Student: What chemical problem does this site on a eukaryotic C2 domain-containing protein pose?

Tutor: Its strands and loops mix greasy side chains with charged groups and exposed backbone. A binder has to cover the former while compensating the latter for any water it displaces.

Student: Here is the target: MDNLFGLLRIKIKRGINLAVRDVRSSDPYVVVKMGNQKLKTRVIKKDVNPEWNEYLTLSVSDANLPVKLTVYDHDRFSMDDKMGDAEFDIKPFLDALKMNLDSLPCGTVITRETPCRTNCLSEESKVTWQDNQVVQDLCLRLRNVECGEVELQLQWINIPGSKRL

And here is the starting minibinder: GIQIYIDFFKYFIKINEPKNKDELERLYEQFIIILKKMQEYGFFSKEELEAIEEEVKEEYEKLLENYQ

Here is the predicted structure of the unmutated complex.
Amino acid sequence: MDNLFGLLRIKIKRGINLAVRDVRSSDPYVVVKMGNQKLKTRVIKKDVNPEWNEYLTLSVSDANLPVKLTVYDHDRFSMDDKMGDAEFDIKPFLDALKMNLDSLPCGTVITRETPCRTNCLSEESKVTWQDNQVVQDLCLRLRNVECGEVELQLQWINIPGSKRL
Amino acid sequence: GIQIYIDFFKYFIKINEPKNKDELERLYEQFIIILKKMQEYGFFSKEELEAIEEEVKEEYEKLLENYQ
Repeated sequence: MDNLFGLLRIKIKRGINLAVRDVRSSDPYVVVKMGNQKLKTRVIKKDVNPEWNEYLTLSVSDANLPVKLTVYDHDRFSMDDKMGDAEFDIKPFLDALKMNLDSLPCGTVITRETPCRTNCLSEESKVTWQDNQVVQDLCLRLRNVECGEVELQLQWINIPGSKRL
Repeated sequence: GIQIYIDFFKYFIKINEPKNKDELERLYEQFIIILKKMQEYGFFSKEELEAIEEEVKEEYEKLLENYQ
């Protein structure tokens, strides 16, 4: 029987220089998917640099599944347009969770991921130990669109009674 | 018992710090999805899931009163 390892808590911080899909702006929201799970942020009206700061929490049973992210422009009277997409793997974050980190100083960098051809990182992504938890900050360059990035942060929530990683 | 999962809901809301009714409702919906996943993985039976969902809904409704 497969295990449910815990909850991936994703803070969708903000979009940066998102594409315009209406005449003068866009009404962006973010959809995240992992396997069969789909969650979305609220819509922020008329803002191509939206600050959602909204938490979306996914259940994790298969660490090999990527998290897929799509930004949409909400339109009240027609279908929502895509404003780009990205994806990331969570294995470096999960590997850091498995380490015994109890005595590390706040801010210790556990590992780093660097931008490359096969990932969507727009800048170096650090996995750090902060306030007795593992945190990973990511900034993702959106694909299939002329411009835009999304900043997000990963945290972990333990499920009562689950097996540890 | 099921009380551990009601307490888990309270903790989930606490750490996500909803600022208004809309944020609280979205977190509640996410938590219901999490409960269904936990049932699929054997944390509790389908009958227990129904009882947990009822209690979580009651807790959610109490929390809504704090935002008016």

Tutor: Every structure and binding outcome we discuss is computed, not measured. The binder's first helix lies against target residues including I157 and P160, and its second runs past target Y55, T57 and S59. This is our initial working design.

Student: Is I15E/F43N deleterious to binding?

Tutor: Yes, it is predicted to be severely deleterious. Binder I15 rests against target I157, and binder loop residue F43 against target L4 and I159. The mutant cannot be placed reliably. Polar replacements probably suit these greasy patches poorly, though their effects cannot be separated.

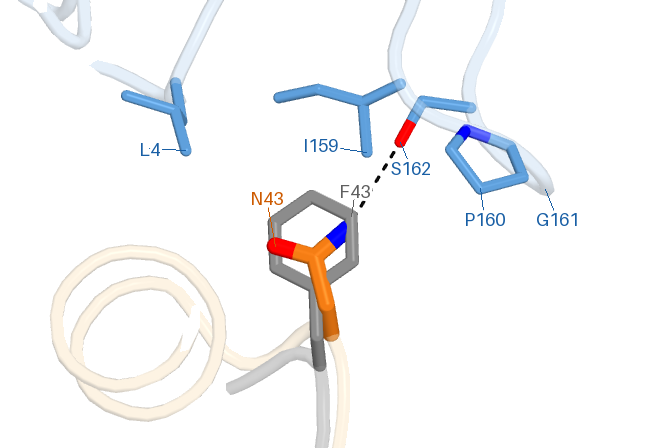
F43N is shown near target L4, I159 and G161, with the old side chain gray, the new one orange and target residues blue. Here and below, any dashes link polar atoms that lie close in one sampled model; the text follows the consensus of the predictions, so the two can differ.

Student: Which direction does binding move with I4P/F8L?

Tutor: Downward, by prediction. Both first-helix positions still touch target P160, but L8 loses phenylalanine's reach to target L7, I157 and I159. Proline may also disturb the helix.

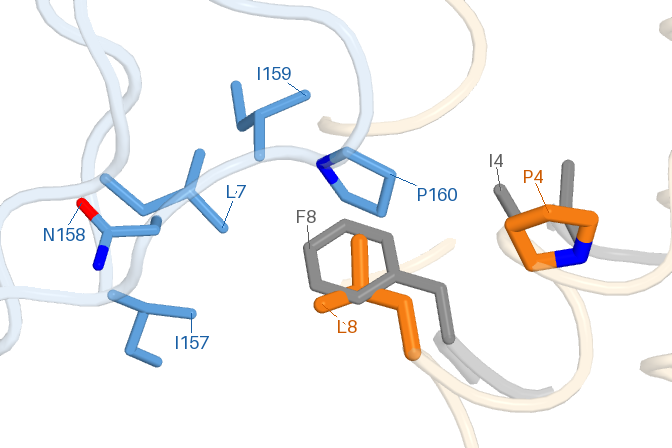
I4P/F8L is shown with target L7, I157, I159 and P160.

Student: Imagine the working design with only I15Y. How would its affinity compare?

Tutor: Predicted affinity is lower. Y15 keeps the backbone hydrogen bond to target R9 and the contact with target I157, while adding packing against R9 and a hydrogen bond to target Q133. These contacts do not explain the decline.

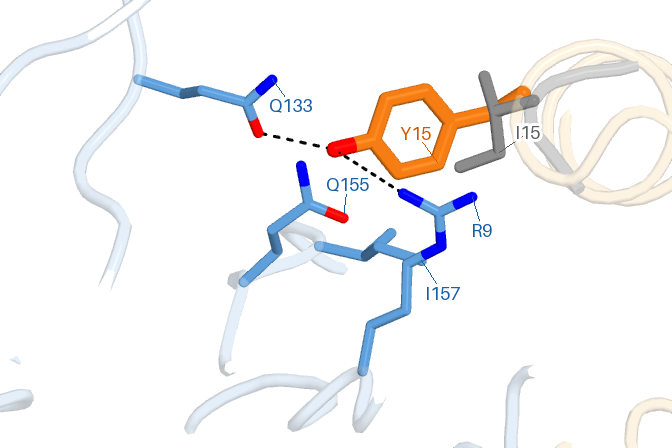
I15Y is shown with target R9, Q133 and I157.

Student: With F8L alone, does the binder hold on as well as before?

Tutor: No, it is predicted to hold far less well, with no dependable binding arrangement. Leucine probably cannot span target L7, I157, I159 and P160 as the ring does. Why the loss is milder alongside I4P is unclear.

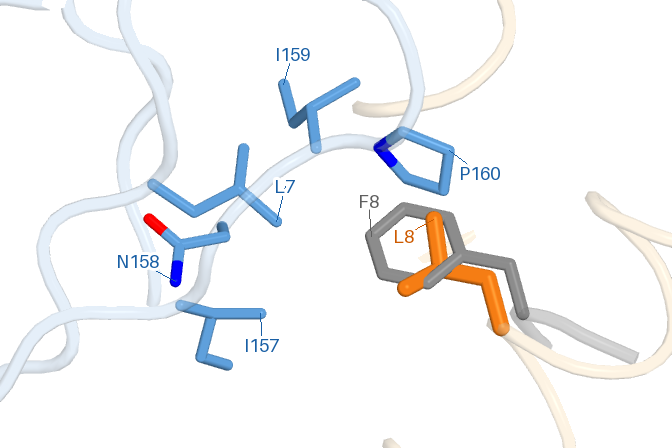
F8L is shown with target L7, I157, I159 and P160.

Student: Is Y41F deleterious?

Tutor: No, it is predicted to be advantageous, and it enters the working design. This second-helix ring still lies against target D2, N3, L4 and S61, but loses its hydrogen bond to S61. Perhaps that bond does not repay the cost of taking the hydroxyl out of water.

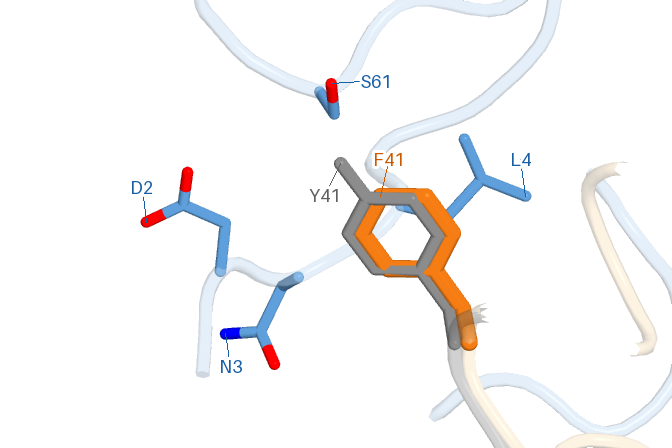
Y41F is shown with target D2, N3, L4 and S61.

Student: Which way does binding move with F8D/F41D?

Tutor: Sharply downward in the prediction, and no trustworthy complex emerges. Small, charged aspartates replace the rings covering the patches around target L7 and L4. Burying those charges is probably costly, and target D2 might repel binder D41.

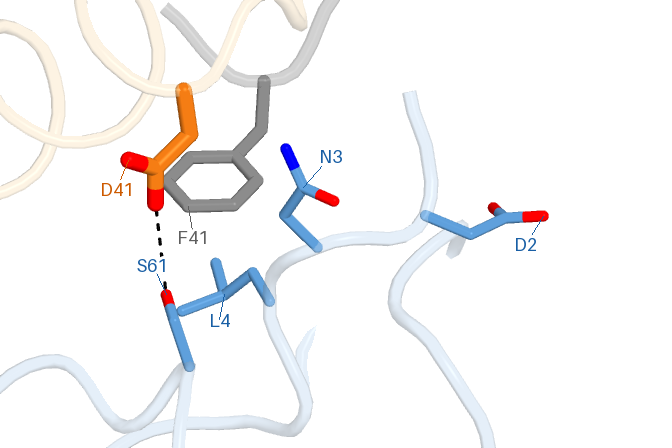
F41D is shown with target D2, N3, L4 and S61.

Student: Suppose the only difference is K14G/L27Y. How does affinity compare?

Tutor: Predicted affinity is much higher, and both mutations are kept. Binder position 14 has no persistent target contact before or after. On the second helix, L27 only grazes target Y55, whereas Y27 lies against it and hydrogen-bonds to its backbone. That suggests a reason, but this pair alone cannot assign credit.

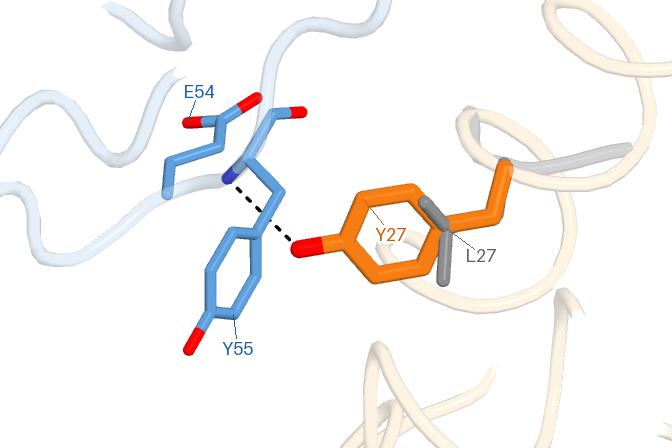
L27Y is shown with target E54 and Y55.

Student: Does the I34Q/M38W mutant hold on as well?

Tutor: No, its modelled grip is far weaker. On the second helix, Q34 trades contact with target L7 for hydrogen bonds to target T57 and S59. W38 keeps methionine's contact with target I159 and also reaches target L4, L7 and S59. Meanwhile, binder F8 loses target I159 and binder F12 loses target I157, so the new residues may displace existing packing.

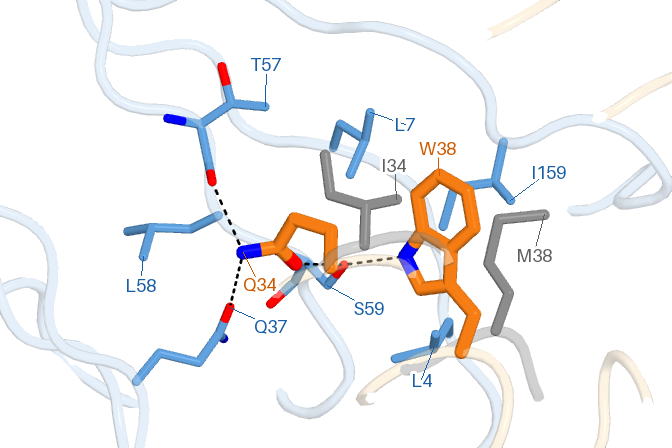
I34Q/M38W is shown with target L4, L7, T57, S59 and I159.

Student: Does I4A/F43A harm binding?

Tutor: Yes, it is predicted to be harmful. Binder A4 no longer reaches target P160, and A43 exchanges target L4, I159 and S162 for target M1. Binder M38 and F41 also pick up M1, apparently without making up for the lost hydrophobic cover.

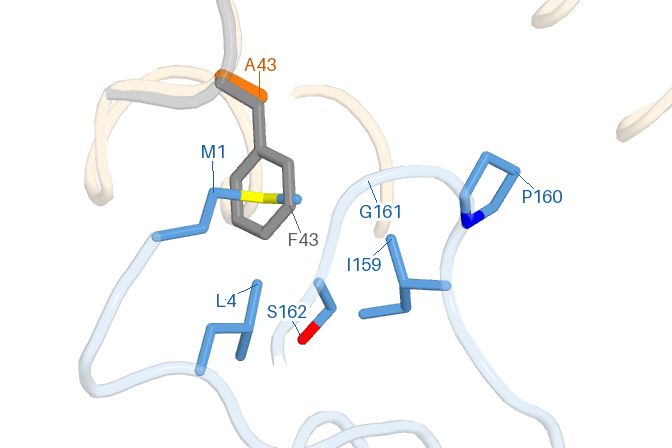
F43A is shown with target M1, L4, I159 and S162.

Student: Where does binding go with Y5E/Q30M?

Tutor: Steeply downward, as computed, leaving the binder's placement uncertain. Binder Y5 only brushes target P160, but Q30 touches target L39 and hydrogen-bonds to the backbone of target Y55 and T57. Methionine lacks the amide for those bonds, a plausible cause, although Y5E may contribute.

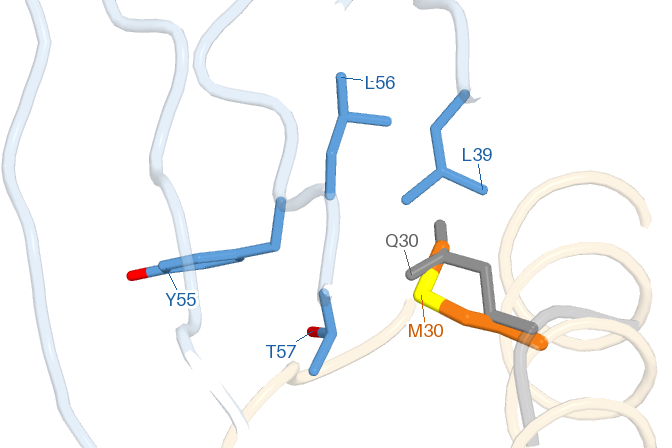
Q30M is shown with target L39, Y55 and T57.

Student: Picture the working design with just Y27L. How would affinity compare?

Tutor: It is predicted to be lower. Leucine loses the hydrogen bond to the backbone of target Y55 and hardly reaches that residue. Because binder G14 stays in place, this reversal isolates a contribution from the tyrosine.

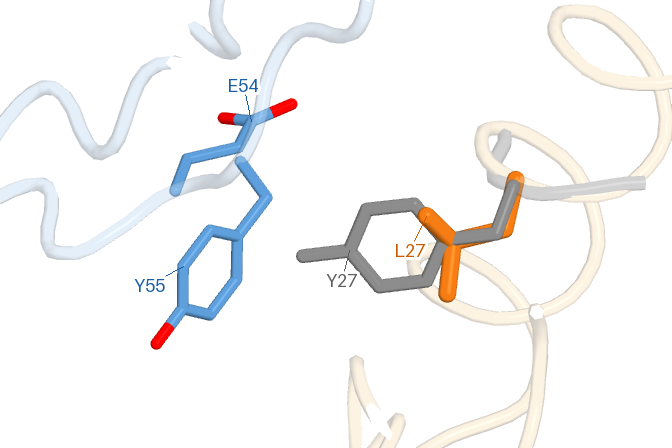
Y27L is shown with target E54 and Y55.

Student: Does I4L/F41L keep as good a hold?

Tutor: No, a weaker hold is expected. Binder L4 still meets target P160, while L41 retains target D2 and L4 but loses N3 and S61. Binder F43 also slips off target S162. A flat ring may cover this loop surface better than a branched chain.

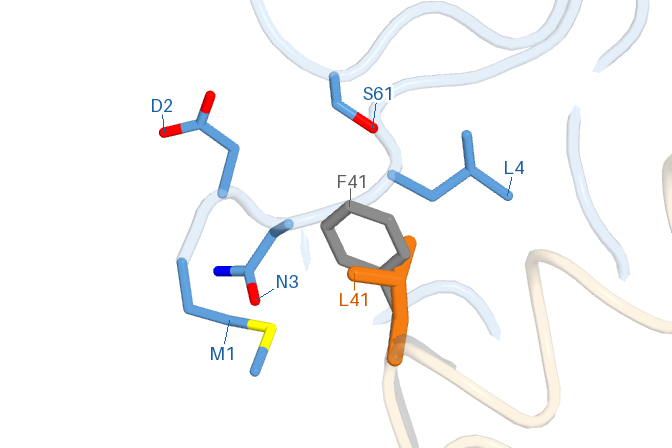
F41L is shown with target D2, N3, L4 and S61.

Student: Is I15W deleterious?

Tutor: Yes, the prediction makes it deleterious. Tryptophan preserves isoleucine's contacts with target R9 and I157, so no lost contact accounts for it. Since tyrosine also fares worse, large rings may fit awkwardly here.

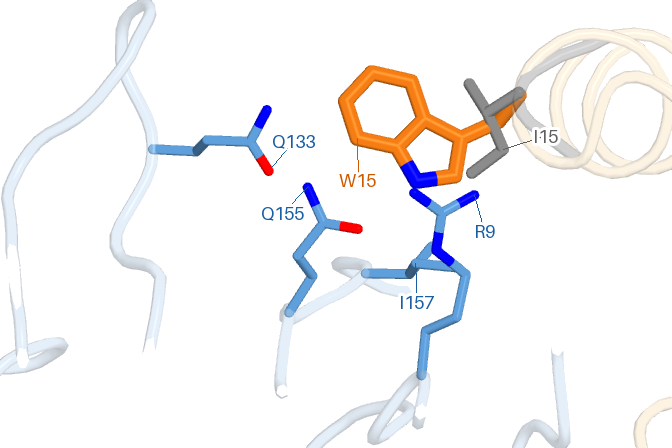
I15W is shown with target R9, Q133 and I157.

Student: Which direction does binding take with I4K/Y27L?

Tutor: Far downward, by prediction. Binder K4 only skims target P160 and G161, and L27 loses hold of target Y55. The drop exceeds that of Y27L alone, suggesting that charged lysine is a poor substitute for isoleucine against the proline ring.

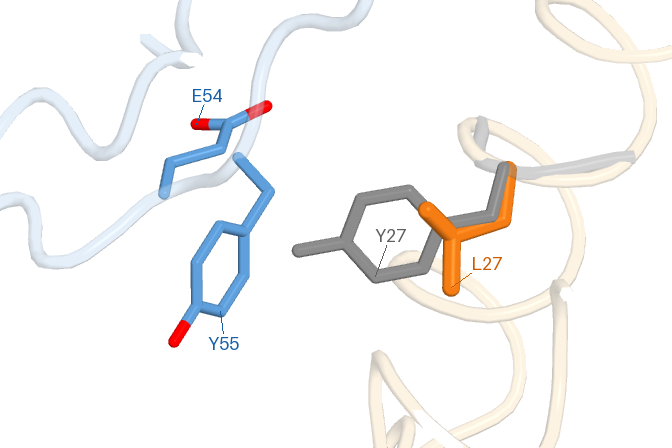
Y27L is shown beside target E54 and Y55.

Student: Imagine Y27R/F41I instead. How would its affinity compare?

Tutor: Computed affinity is much lower. Binder R27 gives up target Y55 and brings positive charge near target R9, while I41 keeps only target L4. Binder Q30 also loses its bond to the Y55 backbone. Repulsion and reduced cover probably outweigh new packing by binder Y11 and F12.

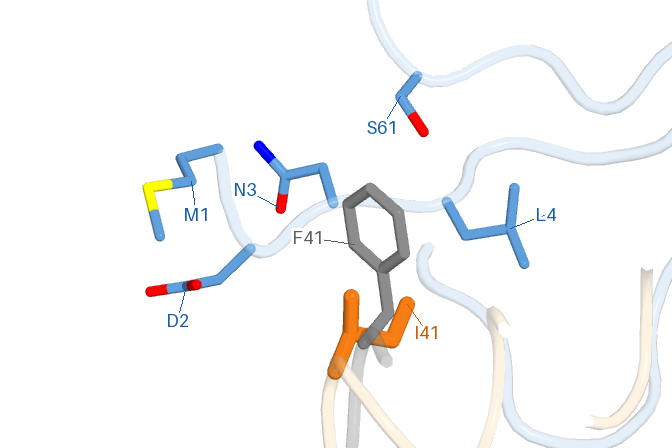
F41I is shown with target D2, N3, L4 and S61.

Student: Does F12N/R26Q hold on as well as the working design?

Tutor: No, it is predicted to hold much less well. On the first helix, F12 covers target T57 and I157, whereas N12 scarcely touches the target. On the second, R26 contacts target R42 and forms a salt bridge with target E54, where Q26 offers a neutral hydrogen bond and packing. Either loss could matter.

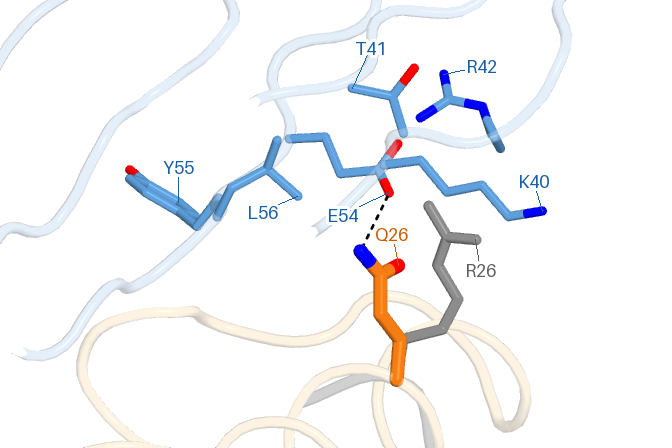
R26Q is shown with target K40, T41, R42 and E54.

Student: Is K37N/E54K on the binder deleterious?

Tutor: No, it is predicted to help, and both mutations join the working design. N37 keeps lysine's contact with target S59 and adds a hydrogen bond, as suits a short amide beside a hydroxyl. Binder position 54, on the third helix, makes no lasting target contact either way, but its charge reversal could act indirectly, so credit stays with the pair.

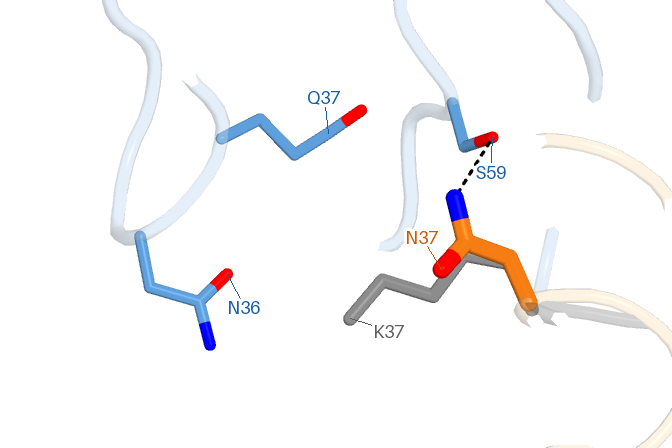
K37N is shown with target N36, Q37 and S59.

Student: Which way does Q30L/M38W move binding?

Tutor: Strongly downward in the model, with no credible docking. Leucine cannot reproduce glutamine's bonds to the backbone of target Y55 and T57, and tryptophan may crowd the space by target I159. Neither is tested alone.

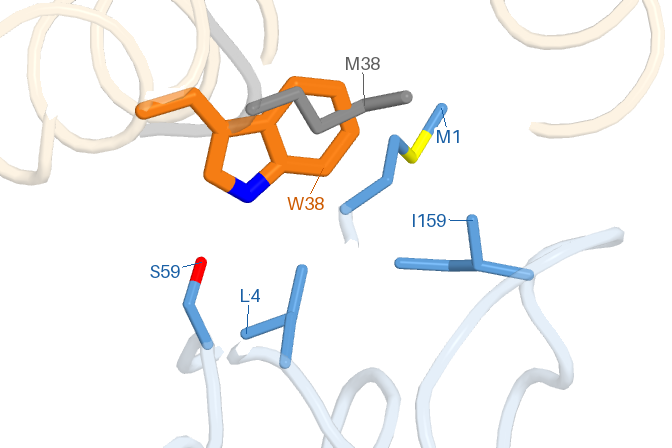
M38W is shown with target L4, S59 and I159.

Student: Consider a version differing only by Q30I/I34L. How would affinity compare?

Tutor: Predicted affinity is far lower, and the binding geometry is unresolved. Isoleucine removes the amide that bonds to the target strand, while leucine reshapes the side chain resting on target L7 and T57. Every mutant lacking binder Q30 fares badly, though each carries another mutation.

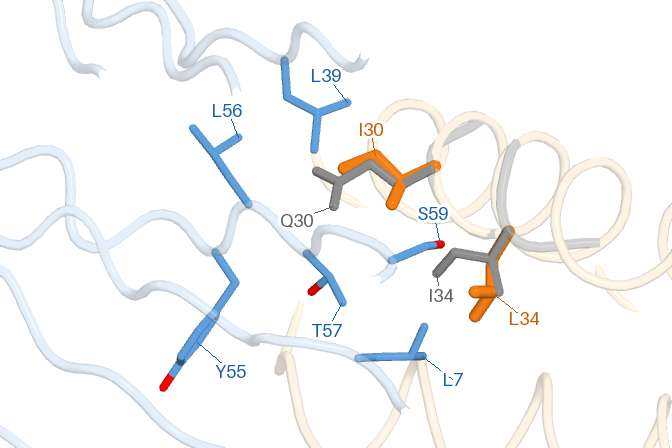
Q30I/I34L is laid onto the earlier design's pose, with target L7, L39, Y55 and T57.

Student: Which design is best overall?

Tutor: The one carrying K14G/L27Y/K37N/Y41F/E54K, which is predicted to bind far better than the start. Its sequence is: GIQIYIDFFKYFIGINEPKNKDELERYYEQFIIILKNMQEFGFFSKEELEAIEKEVKEEYEKLLENYQ

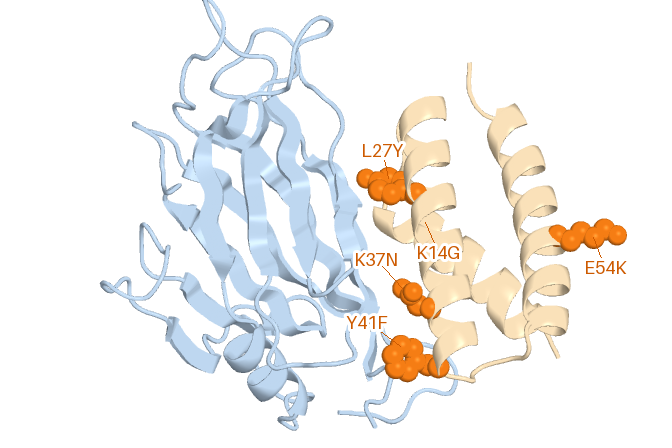
The whole final complex is shown with the target pale blue, the binder pale orange and side chains that differ from the start as orange spheres.

Student: So what does this target want from a binder?

Tutor: The predictions favor well-fitted hydrophobic cover over target L4, L7, I157, I159 and P160. The binder supplies it with phenylalanines at 8, 12, 41 and 43, isoleucines at 4, 15 and 34, and methionine at 38. Single mutations support F8 over leucine, F41 over tyrosine and I15 over large rings; the other preferences rest on paired changes.

Beside that patch, they favor polar groups with well-placed partners: binder Y27 and Q30 bonding to the target's strand backbone, R26 pairing with target E54, and N37 meeting target S59. Of these, only Y27 is tested alone.

They argue against shrinking the rings, putting polar or charged groups on the greasy patches, making position 30 hydrophobic, or bringing positive charge near target R9. Extra bulk at 15, and possibly at 38, is also best avoided, even when it adds contacts.